# Side-chain changes in a minibinder against a plant glutaredoxin domain

A protein surface that mixes sulfur-containing and aliphatic side chains with hydroxyl and amide groups poses a problem of balance. A binder must fit it closely enough to displace water, yet any polar group it buries loses hydrogen bonds to that water. The surface considered here belongs to a glutaredoxin domain-containing protein from flowering plants (Mesangiospermae), and its partner was a helical minibinder of 84 residues.

Target sequence: MALVTALVNERPVVIFSKSSCCMCYTIRTLISSFGANPTVYEVDEHPQGKQIEKELKGLGCKPSVPAVFIGEELIGGANEIMSLHLKGQLVPLLLNANAIWL

Starting binder: SNNSNNPRGFDVDDHRDALNLLRKLIRIVGRRHPGSPDVAEAVRLHRRLMRILRRMVEEGVTRRDIREFRRLMVRLLIIVLALA

Here is the predicted structure of the unmutated complex.
């Protein structure tokens, strides 16, 4: 069973990150700015971080971080999150996952 | 840890790719908002970020550079997304 699946289970927003990754910090800050409280896993500090990164790459995440899950579904990395926001679609996803309240 | 001012884990190529993404976003919002002071500020921030990255490549990565890079990236993102 995939470790990533277990880590995202029952969490409205999960962000896989590295502590040295500035875009990861930026995406985390954007999502938090809408009132979300994302669960953040720093894969470079996590005991199973190498396995997590392997699984994220297997899901098509290139680079492996940031990788954003909303409502337990992989949304994508920085490109995907930025694109959704520019289209006005990111906040509705967060609402639908009960990650924020308006 | 060593005293080199090059903290482990800072990936220059990943951060260059992030700046390339942000440059594309600046072009999009610039076409939407011609003459905007916020677009001009975004361009200035992007230039400053590129200078920090060049310094990191040429002179080594420091914790201070990482903090400043991160801070400016957040400011740039906020401006760009507000213009969307």
């Amino acid at each position: 069973m995939a470790l990533v699946t277990a880590l995202v289970n029952e969490r409205p927003v999960v962000i896989f990150s590295k502590s040295s990754c500035c875009m990861c910090y930026t995406i985390r800050t954007l999502i938090s700015s809408f009132g979300a409280n994302p669960t953040v896993y720093e894969v470079d500090e996590h005991p199973q971080g190498k396995q997590i990164e392997k699984e994220l790459k297997g899901l098509g995440c290139k680079p492996s971080v940031p990788a954003v899950f909303i409502g337990e579904e992989l949304i994508g990395g920085a490109n995907e999150i930025m694109s959704l926001h520019l289209k006005g679609q990111l906040v509705p996803l967060l609402l639908n996952a009960n990650a924020i309240w308006l | 840890s060593n005293n080199s001012n090059n903290p482990r884990g800072f990936d220059v190529d990943d951060h260059r790719d992030a700046l390339n993404l942000l440059r594309k976003l600046i072009r999009i919002v610039g076409r939407r908002h011609p003459g905007s002071p916020d677009v001009a500020e975004a361009v200035r921030l992007h230039r400053r970020l590129m200078r920090i990255l060049r310094r990191m490549v040429e002179e080594g990565v420091t914790r201070r550079d990482i903090r400043e890079f991160r801070r400016l990236m957040v400011r740039l993102l906020i401006i760009v997304l507000a213009l969307a």

A script chose the mutations, and each variant was built on the running best and compared with it. The structures and binding effects, however plausible, were computed rather than measured.

## L21F/L25I

The binder was first changed by L21F/L25I, and predicted binding improved. Both positions lay in its first helix. Phe21 rested against target Asn79 and Met82, as the leucine had, while Ile25 kept its predecessor's contact with target Leu86 but lost that with Met82. The broader aromatic face may have covered the patch better, although neither mutation was tested alone. Both were carried forward.

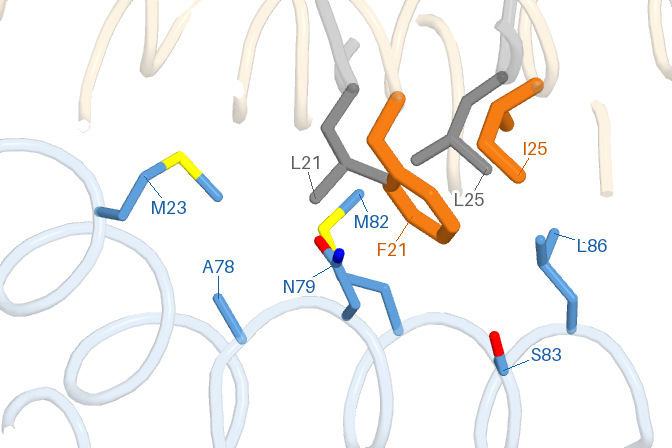
L21F/L25I near target Asn79, Met82 and Leu86, with old side chains in gray, new ones in orange and target residues in blue. Dashes in these pictures mark polar contacts in a single prediction; a bond that most other predictions lack is treated as absent in the text.

## M73L

M73L was a large gain for predicted binding. In the binder's third helix, Met73 had touched only target Met23, whereas Leu73 lay against Cys22, Met23 and Thr26. Elsewhere, binder His15 gained a hydrogen bond to the backbone of target Met23, and binder Ile25 and Val74 reached target Met82 and Thr26, respectively. Leucine is branched and less flexible than methionine, so it probably filled this space with less loss of conformational freedom. The mutation was retained.

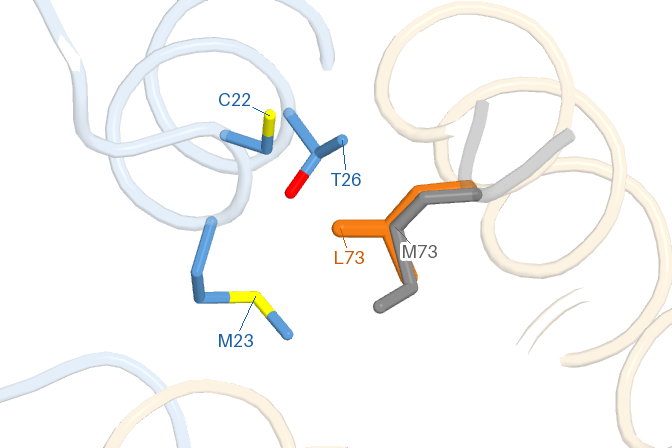
M73L beside target Cys22, Met23 and Thr26.

## A18F

The binder bearing A18F was predicted to outperform the running best by a wide margin. The methyl group of Ala18, in the first helix, had only grazed target Met23. The phenyl ring extended across target Met23, Ala78 and Met82, joining two helices of the site through one hydrophobic side chain. That burial apparently outweighed the loss of the recently gained His15 hydrogen bond and of the contacts from binder Leu22 and Ile25 to target Met82. This variant became the running best.

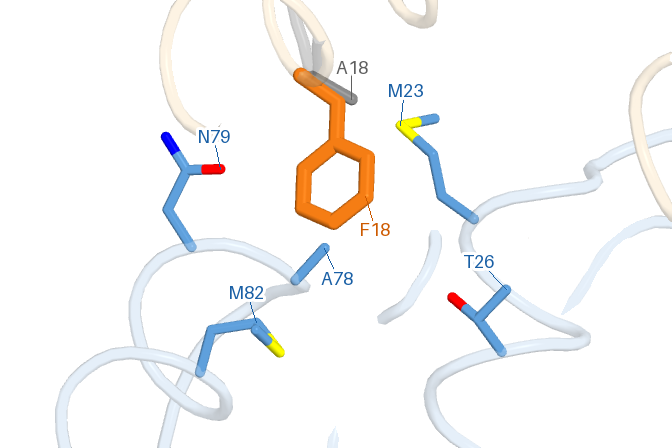
A18F among target Met23, Thr26, Ala78, Asn79 and Met82.

## D14L/F21I/F69R

Introducing D14L/F21I/F69R severely impaired predicted binding. Beforehand, first-helix Asp14 had touched target Pro63, binder Phe21 had covered target Asn79 and Met82, and third-helix Phe69 had met target Cys22. The variant could not be placed reliably on the target, so its contacts were unknown. Removing two aromatic rings and introducing a charge may have disrupted packing, but no single mutation could be blamed, and none was kept.

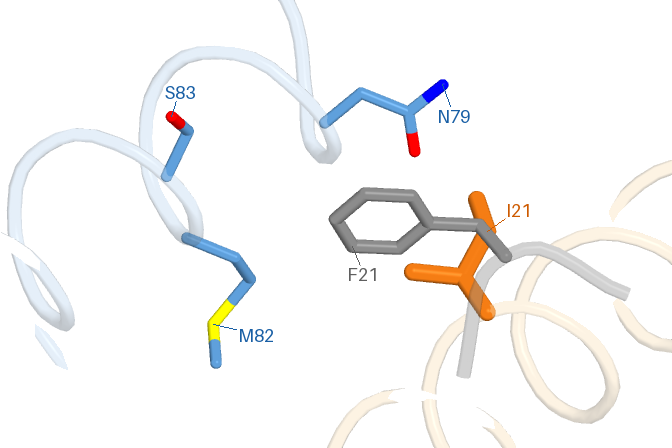
F21I with target Asn79, Met82 and Ser83.

## L81A

L81A was neutral for predicted binding. Near the end of the third helix, Leu81 had leaned on target His85, whereas Ala81 formed a hydrogen bond to it through the binder's backbone. Binder Leu22 replaced Phe21 against target Met82, and binder Ile28 and Arg32 replaced Ile25 against target Leu86. These exchanges seemed to cancel, and the running best was unchanged.

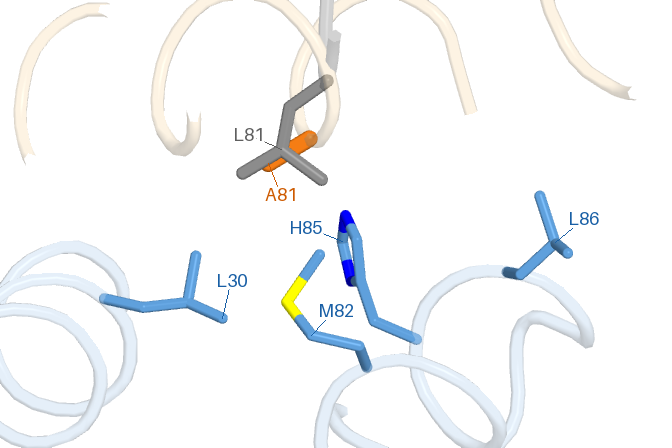
L81A near target Leu30, Met82, His85 and Leu86.

## F21H

The binder bearing F21H underperformed the running best in the predictions. His21 stayed against target Asn79 and formed hydrogen bonds to its backbone and to target Ser83, but lacked the phenylalanine's contact with Met82. The new bonds may not have repaid the cost of removing water from the imidazole, even with added packing from binder Leu22, Ile25 and Ile28. Phe21 was retained.

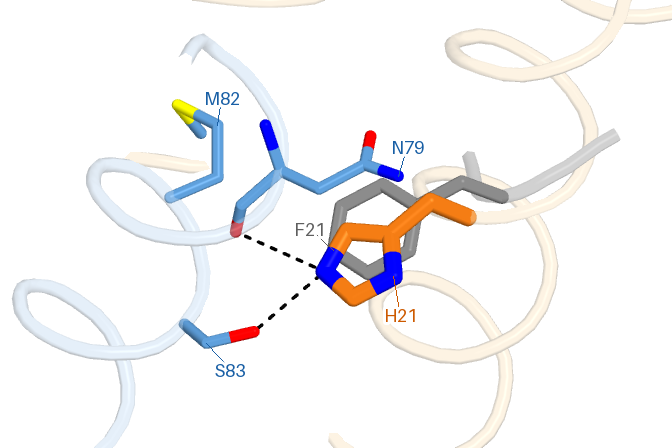
F21H beside target Asn79, Met82 and Ser83.

## G30A

Changing the binder by G30A had no net effect on computed binding. Neither residue at this first-helix position made a steady contact with the target. Alanine generally favors a helix more than glycine does, but neither this nor a new contact between binder Leu81 and target Met82 brought an evident advantage. The mutation was set aside.

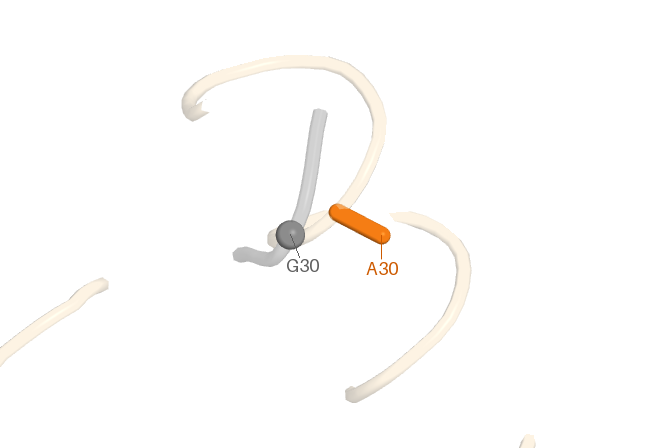
G30A, with no target residue close enough to be drawn.

## D14M/I66T

D14M/I66T was a large loss for predicted binding. Met14 reached target Cys21 and Met23 in addition to Pro63, which the aspartate had already touched. In the third helix, Ile66 had brushed target Ser20 and Cys22, and Thr66 brushed only the latter. The contacts, which expanded overall, did not explain the loss. Removal of the aspartate's charge or threonine's weaker helix propensity might have contributed, and both mutations were discarded.

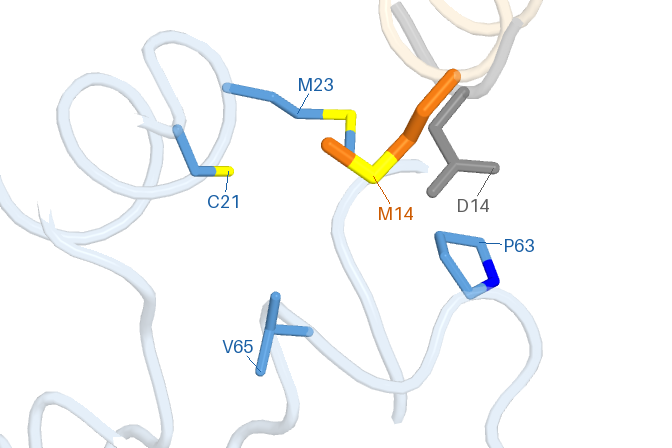
D14M among target Cys21, Met23, Pro63 and Val65.

## L77M

The binder bearing L77M was predicted to perform like the running best. Met77, in the third helix, lay against target Thr26 and Met82 just as leucine had, and binder Leu81 also reached target Met82. The position appeared to accept more than one hydrophobic shape. Methionine was not adopted.

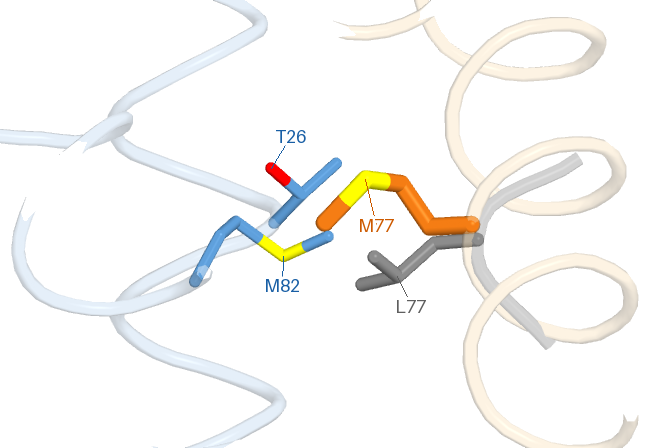
L77M with target Thr26 and Met82.

## F21H/L77V

The change F21H/L77V left modelled binding about where it was. His21 again exchanged contact with target Met82 for hydrogen bonds to Ser83 and the Asn79 backbone, while binder Val77 preserved the packing against target Thr26 and Met82. Binder Phe18 also reached target Asn79. Since F21H alone had been unfavorable, valine may have compensated for it. The pair was not carried forward.

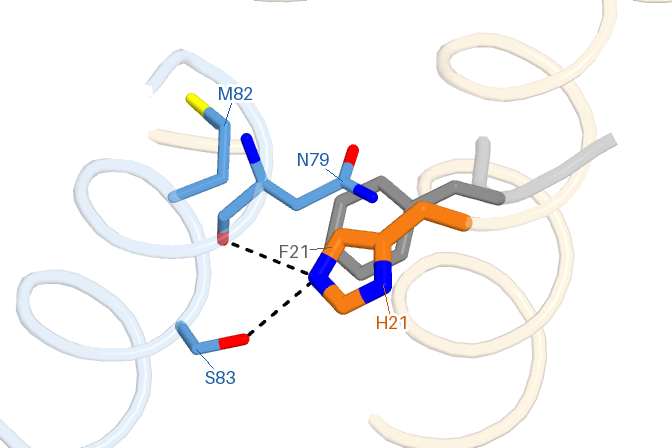
F21H, from the double variant, near target Asn79, Met82 and Ser83.

## R8V/F18L

R8V/F18L was a heavy loss for predicted binding. At binder loop position 8, valine preserved the arginine's backbone hydrogen bond to target Ser20 and added packing there. Leu18 still touched target Met23 and Met82 but, unlike phenylalanine, did not reach Ala78. Given the earlier effect of A18F, incomplete filling of this space was the likelier cause, although R8V was not tested separately. Neither was kept.

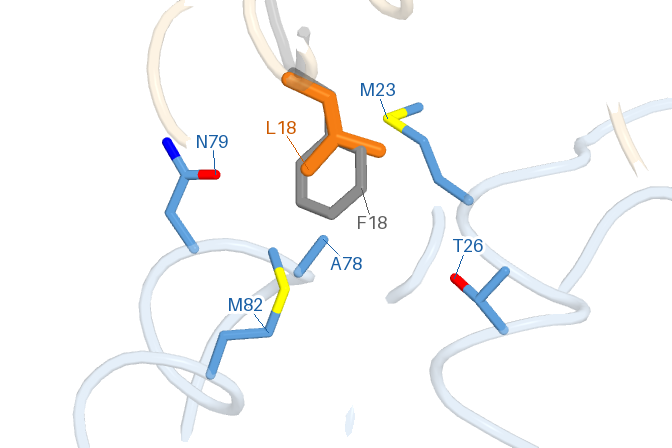
F18L among target Met23, Thr26, Ala78, Asn79 and Met82.

## L73H

The binder bearing L73H fell short of the running best in predicted binding. Leu73 had by this stage been resting on target Cys22 and Thr26. His73 kept both contacts, added target Met23 and formed a hydrogen bond to Thr26. As methionine had also fared worse here, the site seemed to prefer a compact, branched hydrocarbon to either a flexible chain or a polar ring. Leucine remained.

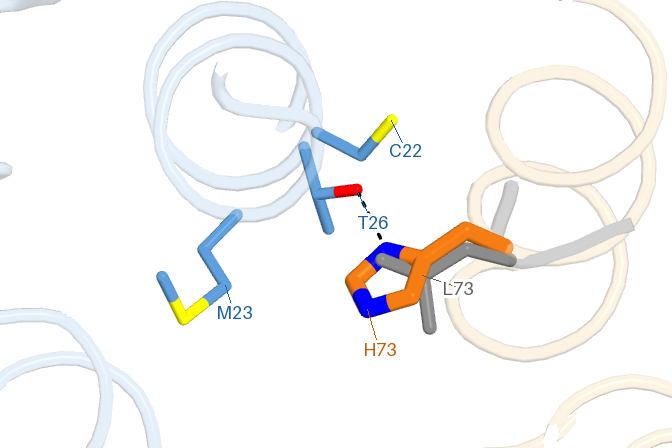
L73H beside target Cys22, Met23 and Thr26.

## G30A/V74T

Altering the binder by G30A/V74T produced no net change in predicted binding. Ala30 again lay clear of the target. In the third helix, the packing of Val74 against target Tyr25 gave way to glancing contacts from Thr74 to target Tyr25 and Thr26, while binder Leu81 gained target Leu30 and Met82. Threonine resembles valine in shape, which may explain the tolerance. The running best stood.

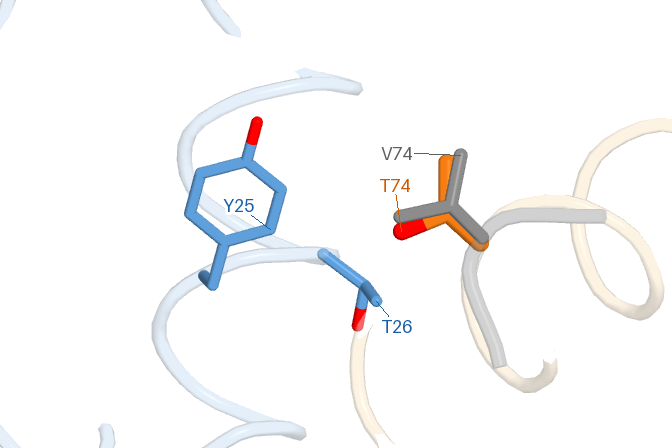
V74T with target Tyr25 and Thr26.

## D14P/I25R/A84M

D14P/I25R/A84M was a loss for computed binding. Pro14 and Arg25 kept their predecessors' contacts with target Pro63 and Leu86, respectively, and at the binder's C terminus Met84 settled against Leu86, which alanine had only grazed. These contacts offered no explanation. Proline may have strained the first helix, or arginine may have suited its nonpolar neighbor poorly. All three mutations were dropped.

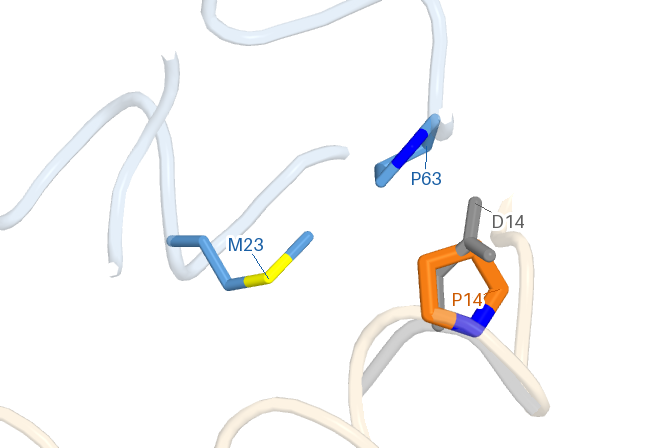
D14P near target Met23 and Pro63.

## F18E/F69I

The binder bearing F18E/F69I was predicted to fall far below the running best. Glu18 retained target Met23 but lost Ala78 and Met82, and binder His15 no longer packed against Met23. Ile69 still met target Cys22, as phenylalanine had. A carboxylate on a hydrophobic patch was the most plausible liability, though a contribution from F69I could not be excluded. Both phenylalanines stayed.

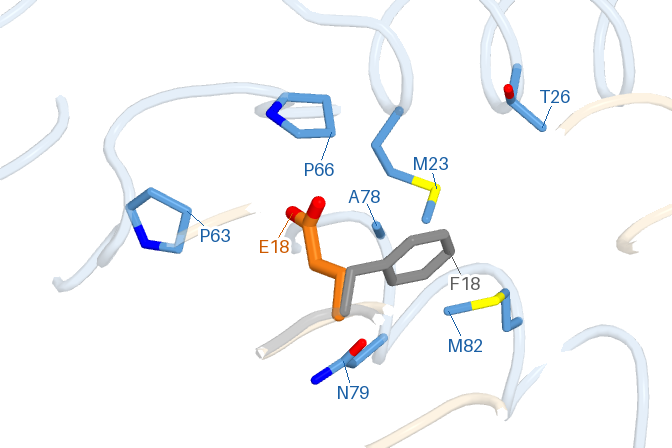
F18E among target residues including Met23, Ala78, Asn79 and Met82.

## F10Y

The change F10Y sharply impaired predicted binding. In the binder loop preceding the first helix, Phe10 and Tyr10 both lay against target Ser20, so the contacts did not account for the result. The added hydroxyl might have been crowded or poorly solvated. Phenylalanine was kept.

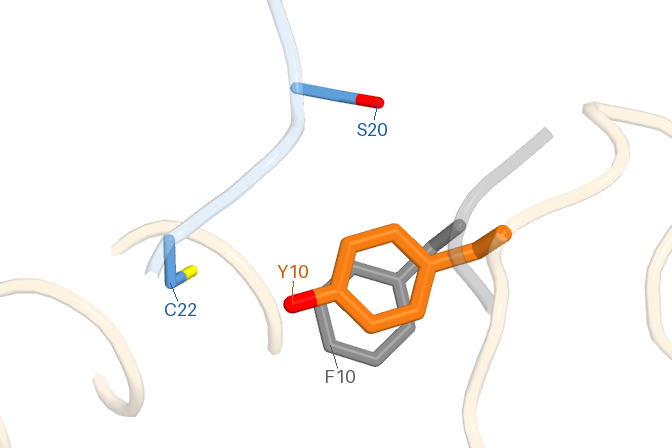
F10Y beside target Ser20 and Cys22.

## L22V

L22V was binding-neutral in the predictions. First-helix Leu22 had only skimmed target Met82, and the shorter valine made no lasting target contact, while binder Leu81 gained one with Met82. There was probably little to lose at so marginal a position. The mutation was not retained.

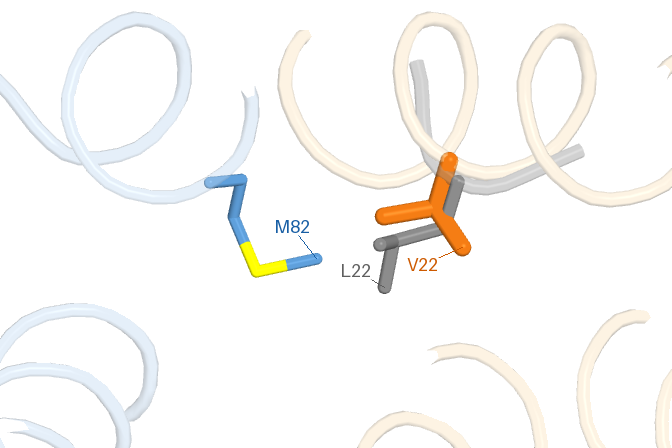
L22V near target Met82.

## R8L/L77V/L81A

The binder bearing R8L/L77V/L81A outperformed the running best in predicted binding. Leu8 preserved the backbone hydrogen bond to target Ser20. Val77 added target Leu30 to the leucine's contacts with Thr26 and Met82, and Ala81 again exchanged packing against target His85 for a backbone hydrogen bond. Binder His15 regained its bond to the target Met23 backbone, binder Ile28 reached target Leu86, and binder Leu22 replaced Phe21 against target Met82.

Two smaller side chains may have let the third helix settle more closely. However, L81A alone had been neutral and the other two mutations were never tested singly, so the gain belonged to the combination. All three were carried forward.

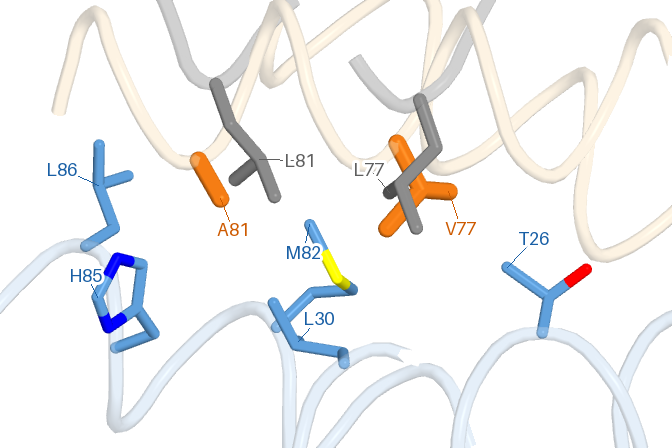
L77V/L81A with target Thr26, Leu30, Met82, His85 and Leu86.

## The resulting binder and the preferences of the site

The best design overall carried R8L/A18F/L21F/L25I/M73L/L77V/L81A. It was predicted to bind far better than the starting binder, and its interface was modelled with confidence.

Final binder: SNNSNNPLGFDVDDHRDFLNFLRKIIRIVGRRHPGSPDVAEAVRLHRRLMRILRRMVEEGVTRRDIREFRRLLVRLVIIVAALA

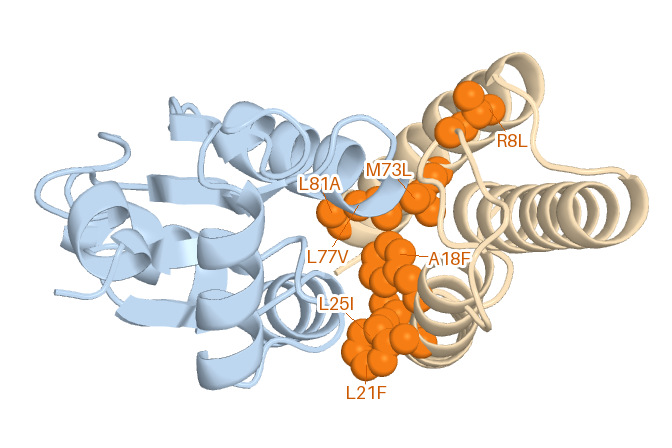
The whole final complex, with the target in pale blue, the binder in pale orange and side chains that differ from the start as orange spheres.

The predictions favored well-fitted hydrophobic side chains around target Cys22, Met23, Thr26 and Met82. The clearest preferences were for phenylalanine at binder position 18, spanning target Met23, Ala78 and Met82, and for leucine at 73. Phenylalanine was also preferred to tyrosine at 10 and, in the single comparison, to histidine at 21. Position 77 accepted several nonpolar residues, and the best design combined valine there with Ala81 and Leu8. Around this center, binder Phe69 and Arg70 covered target Cys22, while binder His15 and the backbone at 8 and 81 supplied hydrogen bonds. Binder positions 22, 30 and 74 tolerated the modest changes tried.

The predictions argued against small or charged residues at binder position 18, and against trading hydrophobic fit for hydrogen bonds at 21 or 73. They also gave reason to keep binder Asp14 and Phe69, since every variant replacing either fared worse, though always with other mutations present. Additional contacts alone were an unreliable guide to predicted binding, which appeared to depend more on the shape and polarity of the side chains making them.